# Nanobody mutations against a CarD family regulator

The target is a bacterial CarD family transcriptional regulator.

Target sequence: MKFKKGETVIYPQHGACVVKGIKKMEAFGEKHDYLILETVINEMTLKVPVAKAEEVGVRPPVSADELEDLVSVLAKPDPRVPSNWSRRFKNHQEKLKSGDVYQVAEVVRNLAARNRDASLSAAERTMYERARVNLISEISPALKVSADEAEAYLDAALAQGVLKPTDDA

Starting nanobody, numbered sequentially along its chain: EVQLVESGGGLVQPGRSLTLSCAASGFTVMLYAMGWYRQAPGKQRELVAAIVLKKTIYADSVKGRFTISRDNAKNSIYLQMNSLRPEDTALYYCARINASSTSPTNAYWGQGTQVTVSS

A model of the two together, with the target as the first chain:
């Protein structure tokens, strides 16, 4: 797999990353090429041996077909989540740790739904905001649009599940 | 700058058809929830139809008679209104709906186009 500076890749469990370059680094008296990544969510620097990148799951952003499946997840009406806060939060944490973009989308959908009906806790709001940024960073390169346009797309996908012609007060 | 310009309104007899058009500029309609709202004299503005990605939604009062559509090449949305009734008389607005809100109060609006259905 070739890596270009400025390109977006997905590193499972870290989400979307920007390739900063490749740098030679010494281990055990030998130099190896390291992929230098910066996470989109919190600008953390990650250093991955180029030889190990595929093994640890570094991949390109979702395809157009995969994006269609992602939209279907985001648009699912009336999601079912555990009522117990601790179980719900742990469940969402595990989904975010998986690195699976569809599980990230489930978390965003579930928390968007809760945000409409009730206030999110501070921990849930932080989780929601980070998960949104993660998805936006995947959508933007997949559609070749700006981050603002990718956010509009995400919100449109979420609205598909809840938009109604009339709401009672 | 976001702009929405409605056209196609007019005076028609009951049972006839009209097509409303909304030309958008400053944004890509395909990426947003878009809708048609109407406001009759003395009434609140109400959603008539919406289109978002692959989904269309209609008020019960217009279901089966009205069709919302989108032309991405023209960056426009349309409302085909068939079998018009006097009760459809209203000022019709094109809107970009704020999809992150449960309230339509944060929508971007056009100036509206008048539809009057009377004999």
């Amino acid at each position: 797999m070739k890596f270009k500076k400025g390109e977006t890749v997905i590193y499972p469990q870290h989400g979307a990353c920007v390739v900063k370059g490749i740098k030679k680094m010494e281990a055990f008296g030998e130099k190896h090429d390291y992929l230098i990544l910066e996470t989109v969510i919190n600008e953390m620097t990650l250093k991955v041996p180029v030889a190990k990148a595929e093994e640890v799951g570094v991949r390109p952003p979702v395809s157009a077909d995969e994006l269609e499946d992602l939209v279907s997840v985001l648009a699912k009406p009336d999601p079912r989540v555990p009522s117990n806060w601790s179980r719900r939060f742990k469940n969402h944490q595990e989904k975010l740790k998986s690195g699976d973009v569809y599980q990230v989308a489930e978390v965003v959908r579930n928390l968007a739904a809760r945000n409409r009906d009730a206030s999110l806790s501070a921990a849930e709001r932080t989780m929601y905001e980070r998960a949104r940024v993660n998805l936006i960073s995947e959508i933007s390169p997949a559609l070749k649009v700006s981050a603002d346009e990718a956010e509009a797309y995400l919100d449109a996908a979420l609205a598909q599940g809840v938009l109604k012609p009339t709401d009672d007060a | 700058e976001v702009q929405l310009v409605e056209s196609g309104g007019g005076l028609v007899q009951p049972g006839r058809s009209l097509t409303l058009s909304c030309a958008a500029s400053g944004f890509t309609v395909m990426l947003y929830a878009m809708g048609w709202y109407r406001q009759a004299p003395g009434k609140q503005r109400e959603l008539v139809a919406a289109i978002v990605l692959k989904k269309t939604i209609y008020a019960d009062s217009v279901k089966g008679r009205f069709t919302i559509s989108r032309d991405n090449a023209k960056n426009s949305i349309y409302l085909q209104m068939n079998s018009l009734r006097p009760e459809d008389t209203a000022l019709y607005y094109c809107a970009r709906i704020n999809a992150s809100s449960t309230s339509p109060t944060n929508a971007y609006w056009g100036q509206g186009t008048q539809v009057t259905v009377s004999s």

All structures and changes in binding described here come from computation, not experiment.

## 1. L31T and I57V

Problem: How do L31T in CDR1 and I57V in CDR2 affect the starting design, our first template?

Solution: The pair is predicted to be damaging, so the template stands. Binder Leu31 originally rests against target Glu149 and Tyr153, and binder Ile57 against the target's Leu163–Pro165 loop. Both mutations trim hydrophobic surface, but the variant cannot be placed reliably, leaving the cause uncertain.

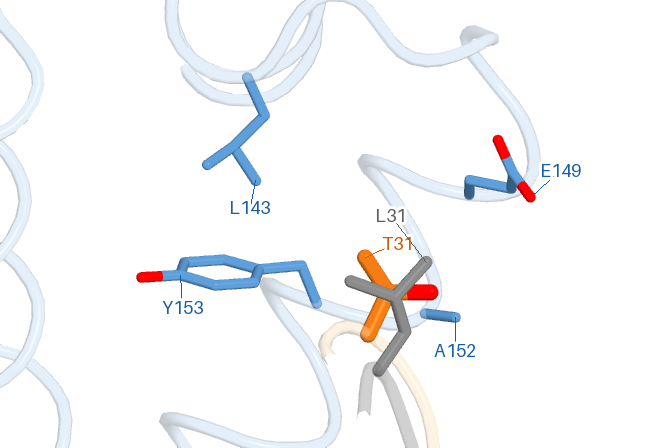
L31T (old side chain gray, new orange) is shown with target Leu143, Glu149, Ala152 and Tyr153 (blue). In every panel, a dashed line is a polar contact in that particular model; the text counts only contacts that most of the models share.

## 2. T28R and S100R

Problem: What follows from T28R in CDR1 and S100R in CDR3?

Solution: This variant is predicted to be advantageous and becomes the template. Binder Thr28 only grazes target Glu149, whereas Arg28 forms a salt bridge with it. Binder Ser100 has no stable partner, whereas Arg100 bridges to target Glu129 and Glu151 and lies against Asp155 and Arg132.

Pairing with these acids probably outweighs repulsion from target Arg132 and the lost contacts of binder Leu31 with Tyr153 and Ile57 with Lys164. Neither arginine can be credited alone.

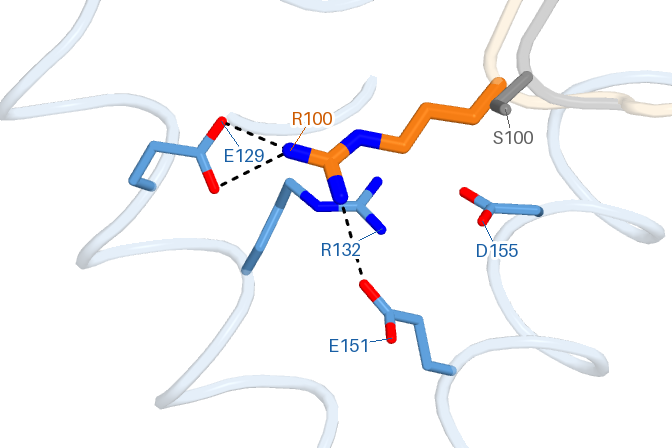
S100R is shown with target Glu129, Arg132, Glu151 and Asp155.

## 3. V52T

Problem: What does V52T in CDR2 do?

Solution: It is predicted to be damaging and is dropped. Binder Val52 touches target Ala156 and Gln160. Thr52 keeps only Gln160, although it and binder Lys54 both gain hydrogen bonds to that residue. Nonpolar contact with the target's alanine seems to matter more.

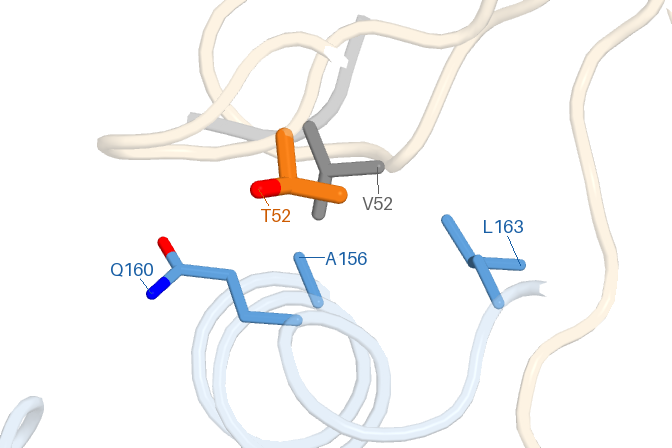
V52T is shown with target Ala156, Gln160 and Leu163.

## 4. L31K and I97Y

Problem: How does L31K fare with I97Y in CDR3?

Solution: Predicted to be severely damaging, the pair is discarded. In the template, Leu31 meets target Glu149 and Ile97 meets target Leu163. Lysine might seem a natural partner for glutamate, but no dependable pose emerges to show such pairing or to single out either mutation.

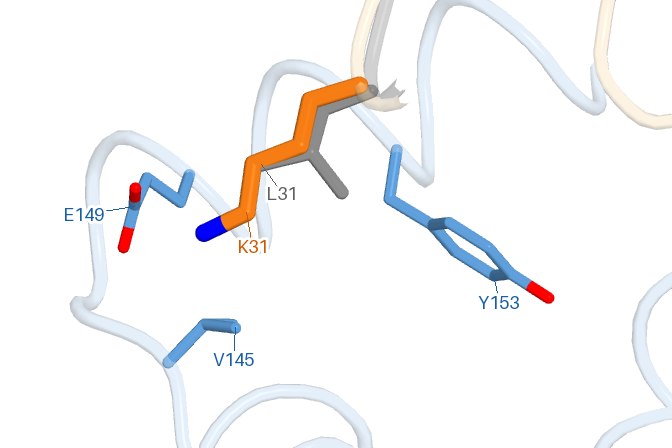
L31K, laid onto the template's pose, is shown with target Val145, Glu149 and Tyr153.

## 5. I57V

Problem: What happens with I57V alone?

Solution: It is predicted to be tolerated, with essentially no change, and is not adopted. The shorter side chain keeps target Pro165 and trades Leu163 for Lys164. This suggests that L31T drives the loss in variant 1, although the templates differ.

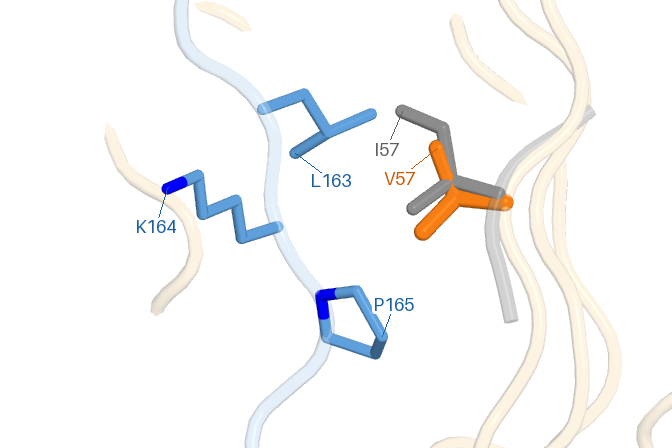
I57V is shown with target Leu163, Lys164 and Pro165.

## 6. A99P and R100S

Problem: What is the effect of A99P and R100S in CDR3?

Solution: The combination is predicted to be damaging, and the template stays. Binder Pro99 keeps alanine's contact with target Asp155, adding Ala159 and a backbone hydrogen bond to Arg116. Binder Ser100 merely brushes target Arg116, and losing the arginine's salt bridges plausibly outweighs those gains.

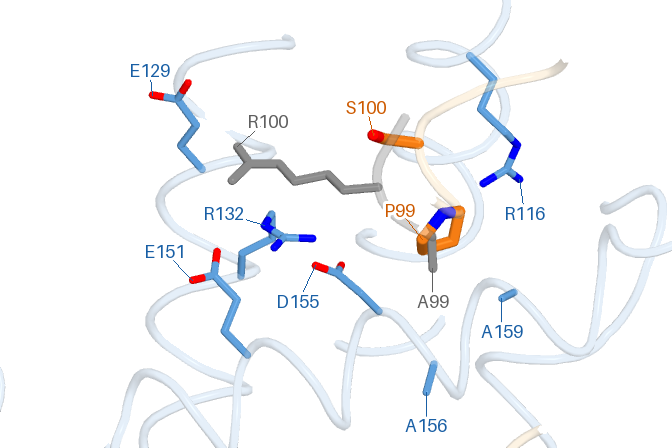
A99P and R100S are shown with target Arg116, Glu129, Glu151, Asp155 and Ala159.

## 7. L31F

Problem: How does the template respond to L31F?

Solution: The mutation is predicted to be advantageous and joins the template. Binder Phe31 retains leucine's contact with target Glu149, reaches Val145 and forms a backbone-to-backbone hydrogen bond with Tyr153. Binder Val52 also gains a backbone hydrogen bond to target Gln160. The ring probably covers more nonpolar surface and helps seat the loop.

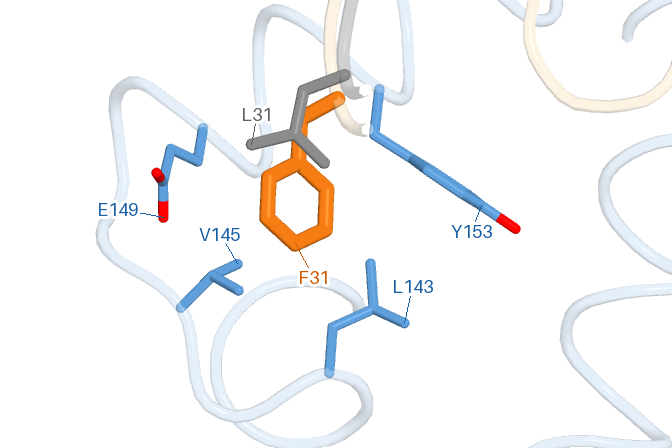
L31F is shown with target Leu143, Val145, Glu149 and Tyr153.

## 8. A99P

Problem: What does A99P do by itself?

Solution: It is predicted to be tolerated but neutral, so the template keeps Ala99. Either residue touches target Asp155, while binder Arg100 shifts a salt bridge from target Glu129 to Asp155. R100S is therefore the likelier culprit in variant 6.

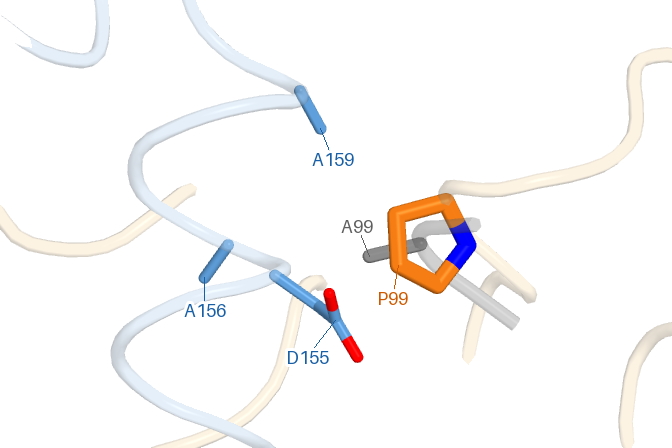
A99P is shown with target Asp155, Ala156 and Ala159.

## 9. A50S and L53T

Problem: What comes of A50S and L53T in CDR2?

Solution: Together they are predicted to be severely damaging, and neither is kept. Binder Ala50 hardly reaches target Leu163, but Leu53 nestles among target Val71, Tyr153, Ala156 and Ala157. A small, polar threonine probably suits that hydrophobic patch poorly, though the variant has no trustworthy pose and neither mutation is isolated.

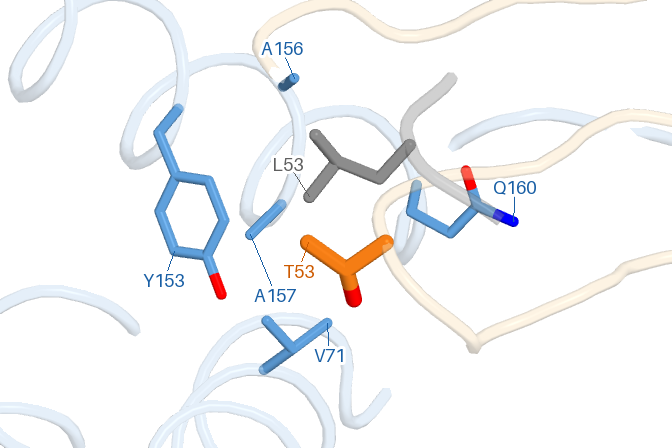
L53T is shown with target Val71, Tyr153, Ala156 and Ala157.

## 10. Y32W

Problem: How does Y32W in CDR1 compare with the template?

Solution: Tryptophan is predicted to be damaging, so tyrosine stays. Both rings lie against target Ala152, and the contacts do not explain the difference.

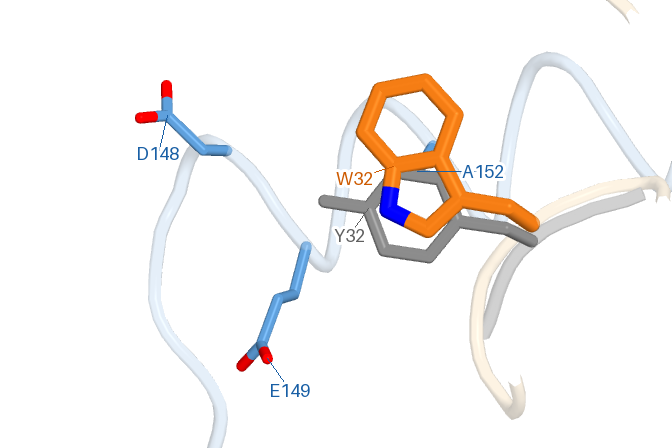
Y32W is shown with target Asp148, Glu149 and Ala152.

## 11. F31N

Problem: What follows from F31N?

Solution: This mutation is predicted to be severely damaging and is rejected. Binder Asn31 only skims target Glu149, Ala152, Tyr153 and Ala156, losing phenylalanine's contact with Val145 and the backbone hydrogen bond. The site appears to prefer a large hydrophobic side chain, consistent with the threonine and lysine variants.

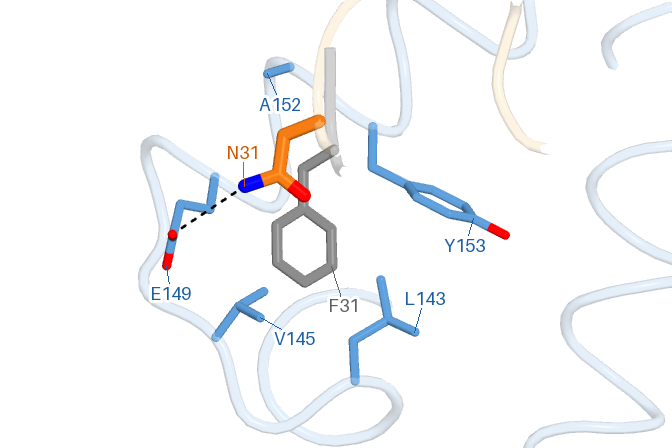
F31N is shown with target Val145, Glu149, Ala152 and Tyr153.

## 12. A33L and R100Y

Problem: How does A33L in CDR1 fare with R100Y?

Solution: The variant is predicted to be damaging and is set aside. Binder Ala33 just grazes target Ala156, while Leu33 rests on target Leu163. Binder Tyr100, however, loses the salt bridges and only brushes target Arg116. Other contacts shift too, with binder Phe31 leaving target Val145 to lean on Tyr153. The missing charge is a plausible cause, but A33L may contribute.

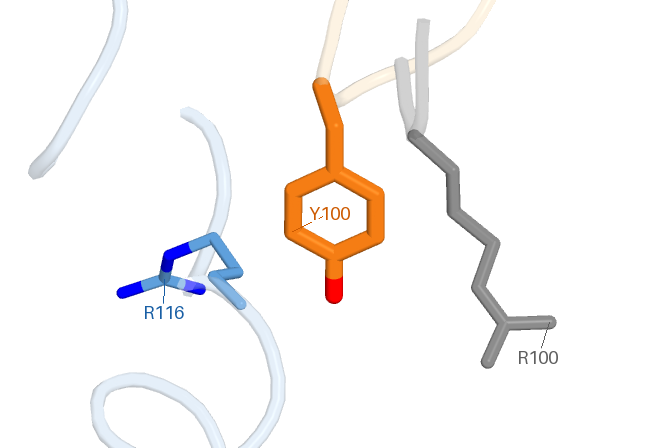
R100Y is shown with target Arg116, the template laid onto the variant's pose.

## 13. I97Q and R100V

Problem: What do I97Q and R100V do together?

Solution: They are predicted to be severely damaging, leaving the template unchanged. Binder position 97 scarcely meets target Leu163 with either side chain. Binder Val100 lies against target Arg116 and cannot form arginine's salt bridges. Lost charge pairing again fits, although I97Q may add its own cost.

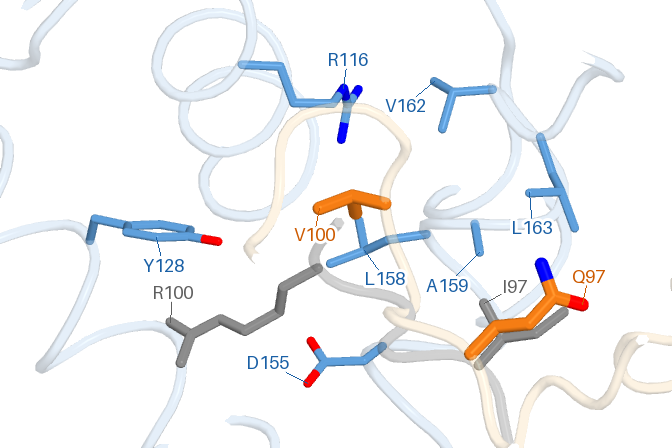
R100V and I97Q are shown with target Arg116, Asp155 and Leu163.

## 14. R28F and V52P

Problem: What is the effect of R28F with V52P?

Solution: Predicted to be severely damaging, this variant is dropped. Its placement is uncertain, but phenylalanine cannot reproduce binder Arg28's salt bridge with target Glu149. Proline may also distort CDR2 where Val52 meets target Ala156 and Gln160. Either or both could be responsible.

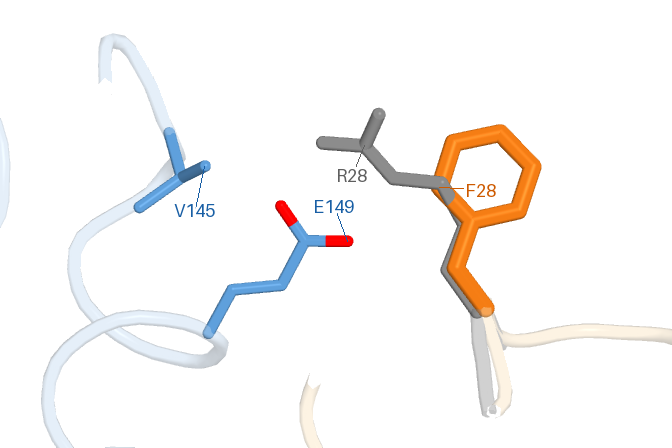
R28F, laid onto the template's pose, is shown with target Val145 and Glu149.

## 15. Y32L and T102I

Problem: What happens when Y32L accompanies T102I in CDR3?

Solution: The pair is predicted to be severely damaging and is not retained. Binder Leu32 still touches target Ala152, and Ile102 reaches target Arg116 and Val162 where threonine has no lasting contact. Binder Ala59 loses target Pro165. These changes do not readily explain so large a decline.

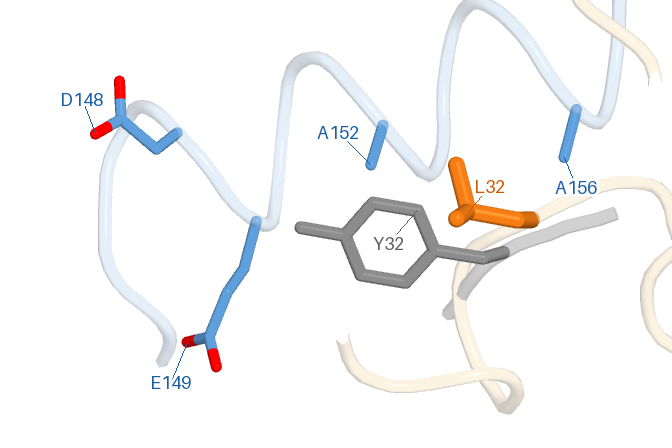
Y32L is shown with target Asp148, Glu149, Ala152 and Ala156.

## 16. Y32S and A33G

Problem: How do Y32S and A33G affect the template?

Solution: They are predicted to be severely damaging, so the template stands. Binder Ser32 only skims target Ala152 and Ala156, and Gly33, like alanine, hardly meets the latter. Binder Ala99 gains target Ala159, but the binder loses Val52's hydrogen bond to Gln160, Ala59's contact with Pro165 and Arg100's with Asp155. Shrinking these CDR1 side chains may unsettle the wider interface.

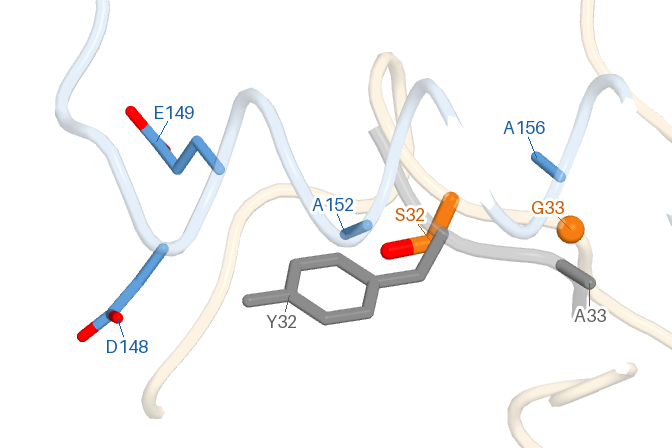
Y32S and A33G are shown with target Asp148, Glu149, Ala152 and Ala156.

## What the target wants

The best design is variant 7, carrying T28R, L31F and S100R. It is predicted to bind far better than the start, with moderate confidence in the modelled interface.

Final sequence: EVQLVESGGGLVQPGRSLTLSCAASGFRVMFYAMGWYRQAPGKQRELVAAIVLKKTIYADSVKGRFTISRDNAKNSIYLQMNSLRPEDTALYYCARINARSTSPTNAYWGQGTQVTVSS

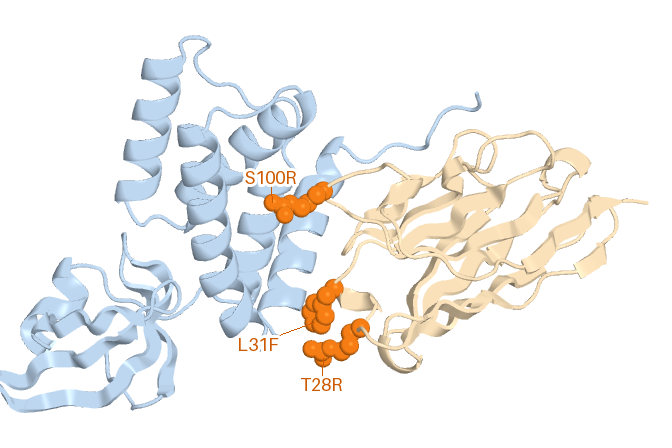
The final complex shows the target in pale blue and the binder in pale orange, with mutated side chains as orange spheres.

The predictions favor a hydrophobic core along the target helix spanning Asp148 to Gln160. The binder supplies a large nonpolar ring at position 31, tyrosine at 32, valine at 52 and leucine at 53. Binder Leu47, Ile57 and Ala59 cover the target loop around Pro165.

Around this core, they favor positive charges facing acids: binder Arg28 with target Glu149, Arg100 with Glu129 and Glu151, and the unvaried Lys54 with Glu68. Valine at binder position 57 and proline at 99 appear acceptable.

They disfavor polar replacements at binder positions 31 and 52 and tryptophan at 32. Paired mutations also argue, less directly, against replacing Leu53 or Arg100 or shrinking Tyr32.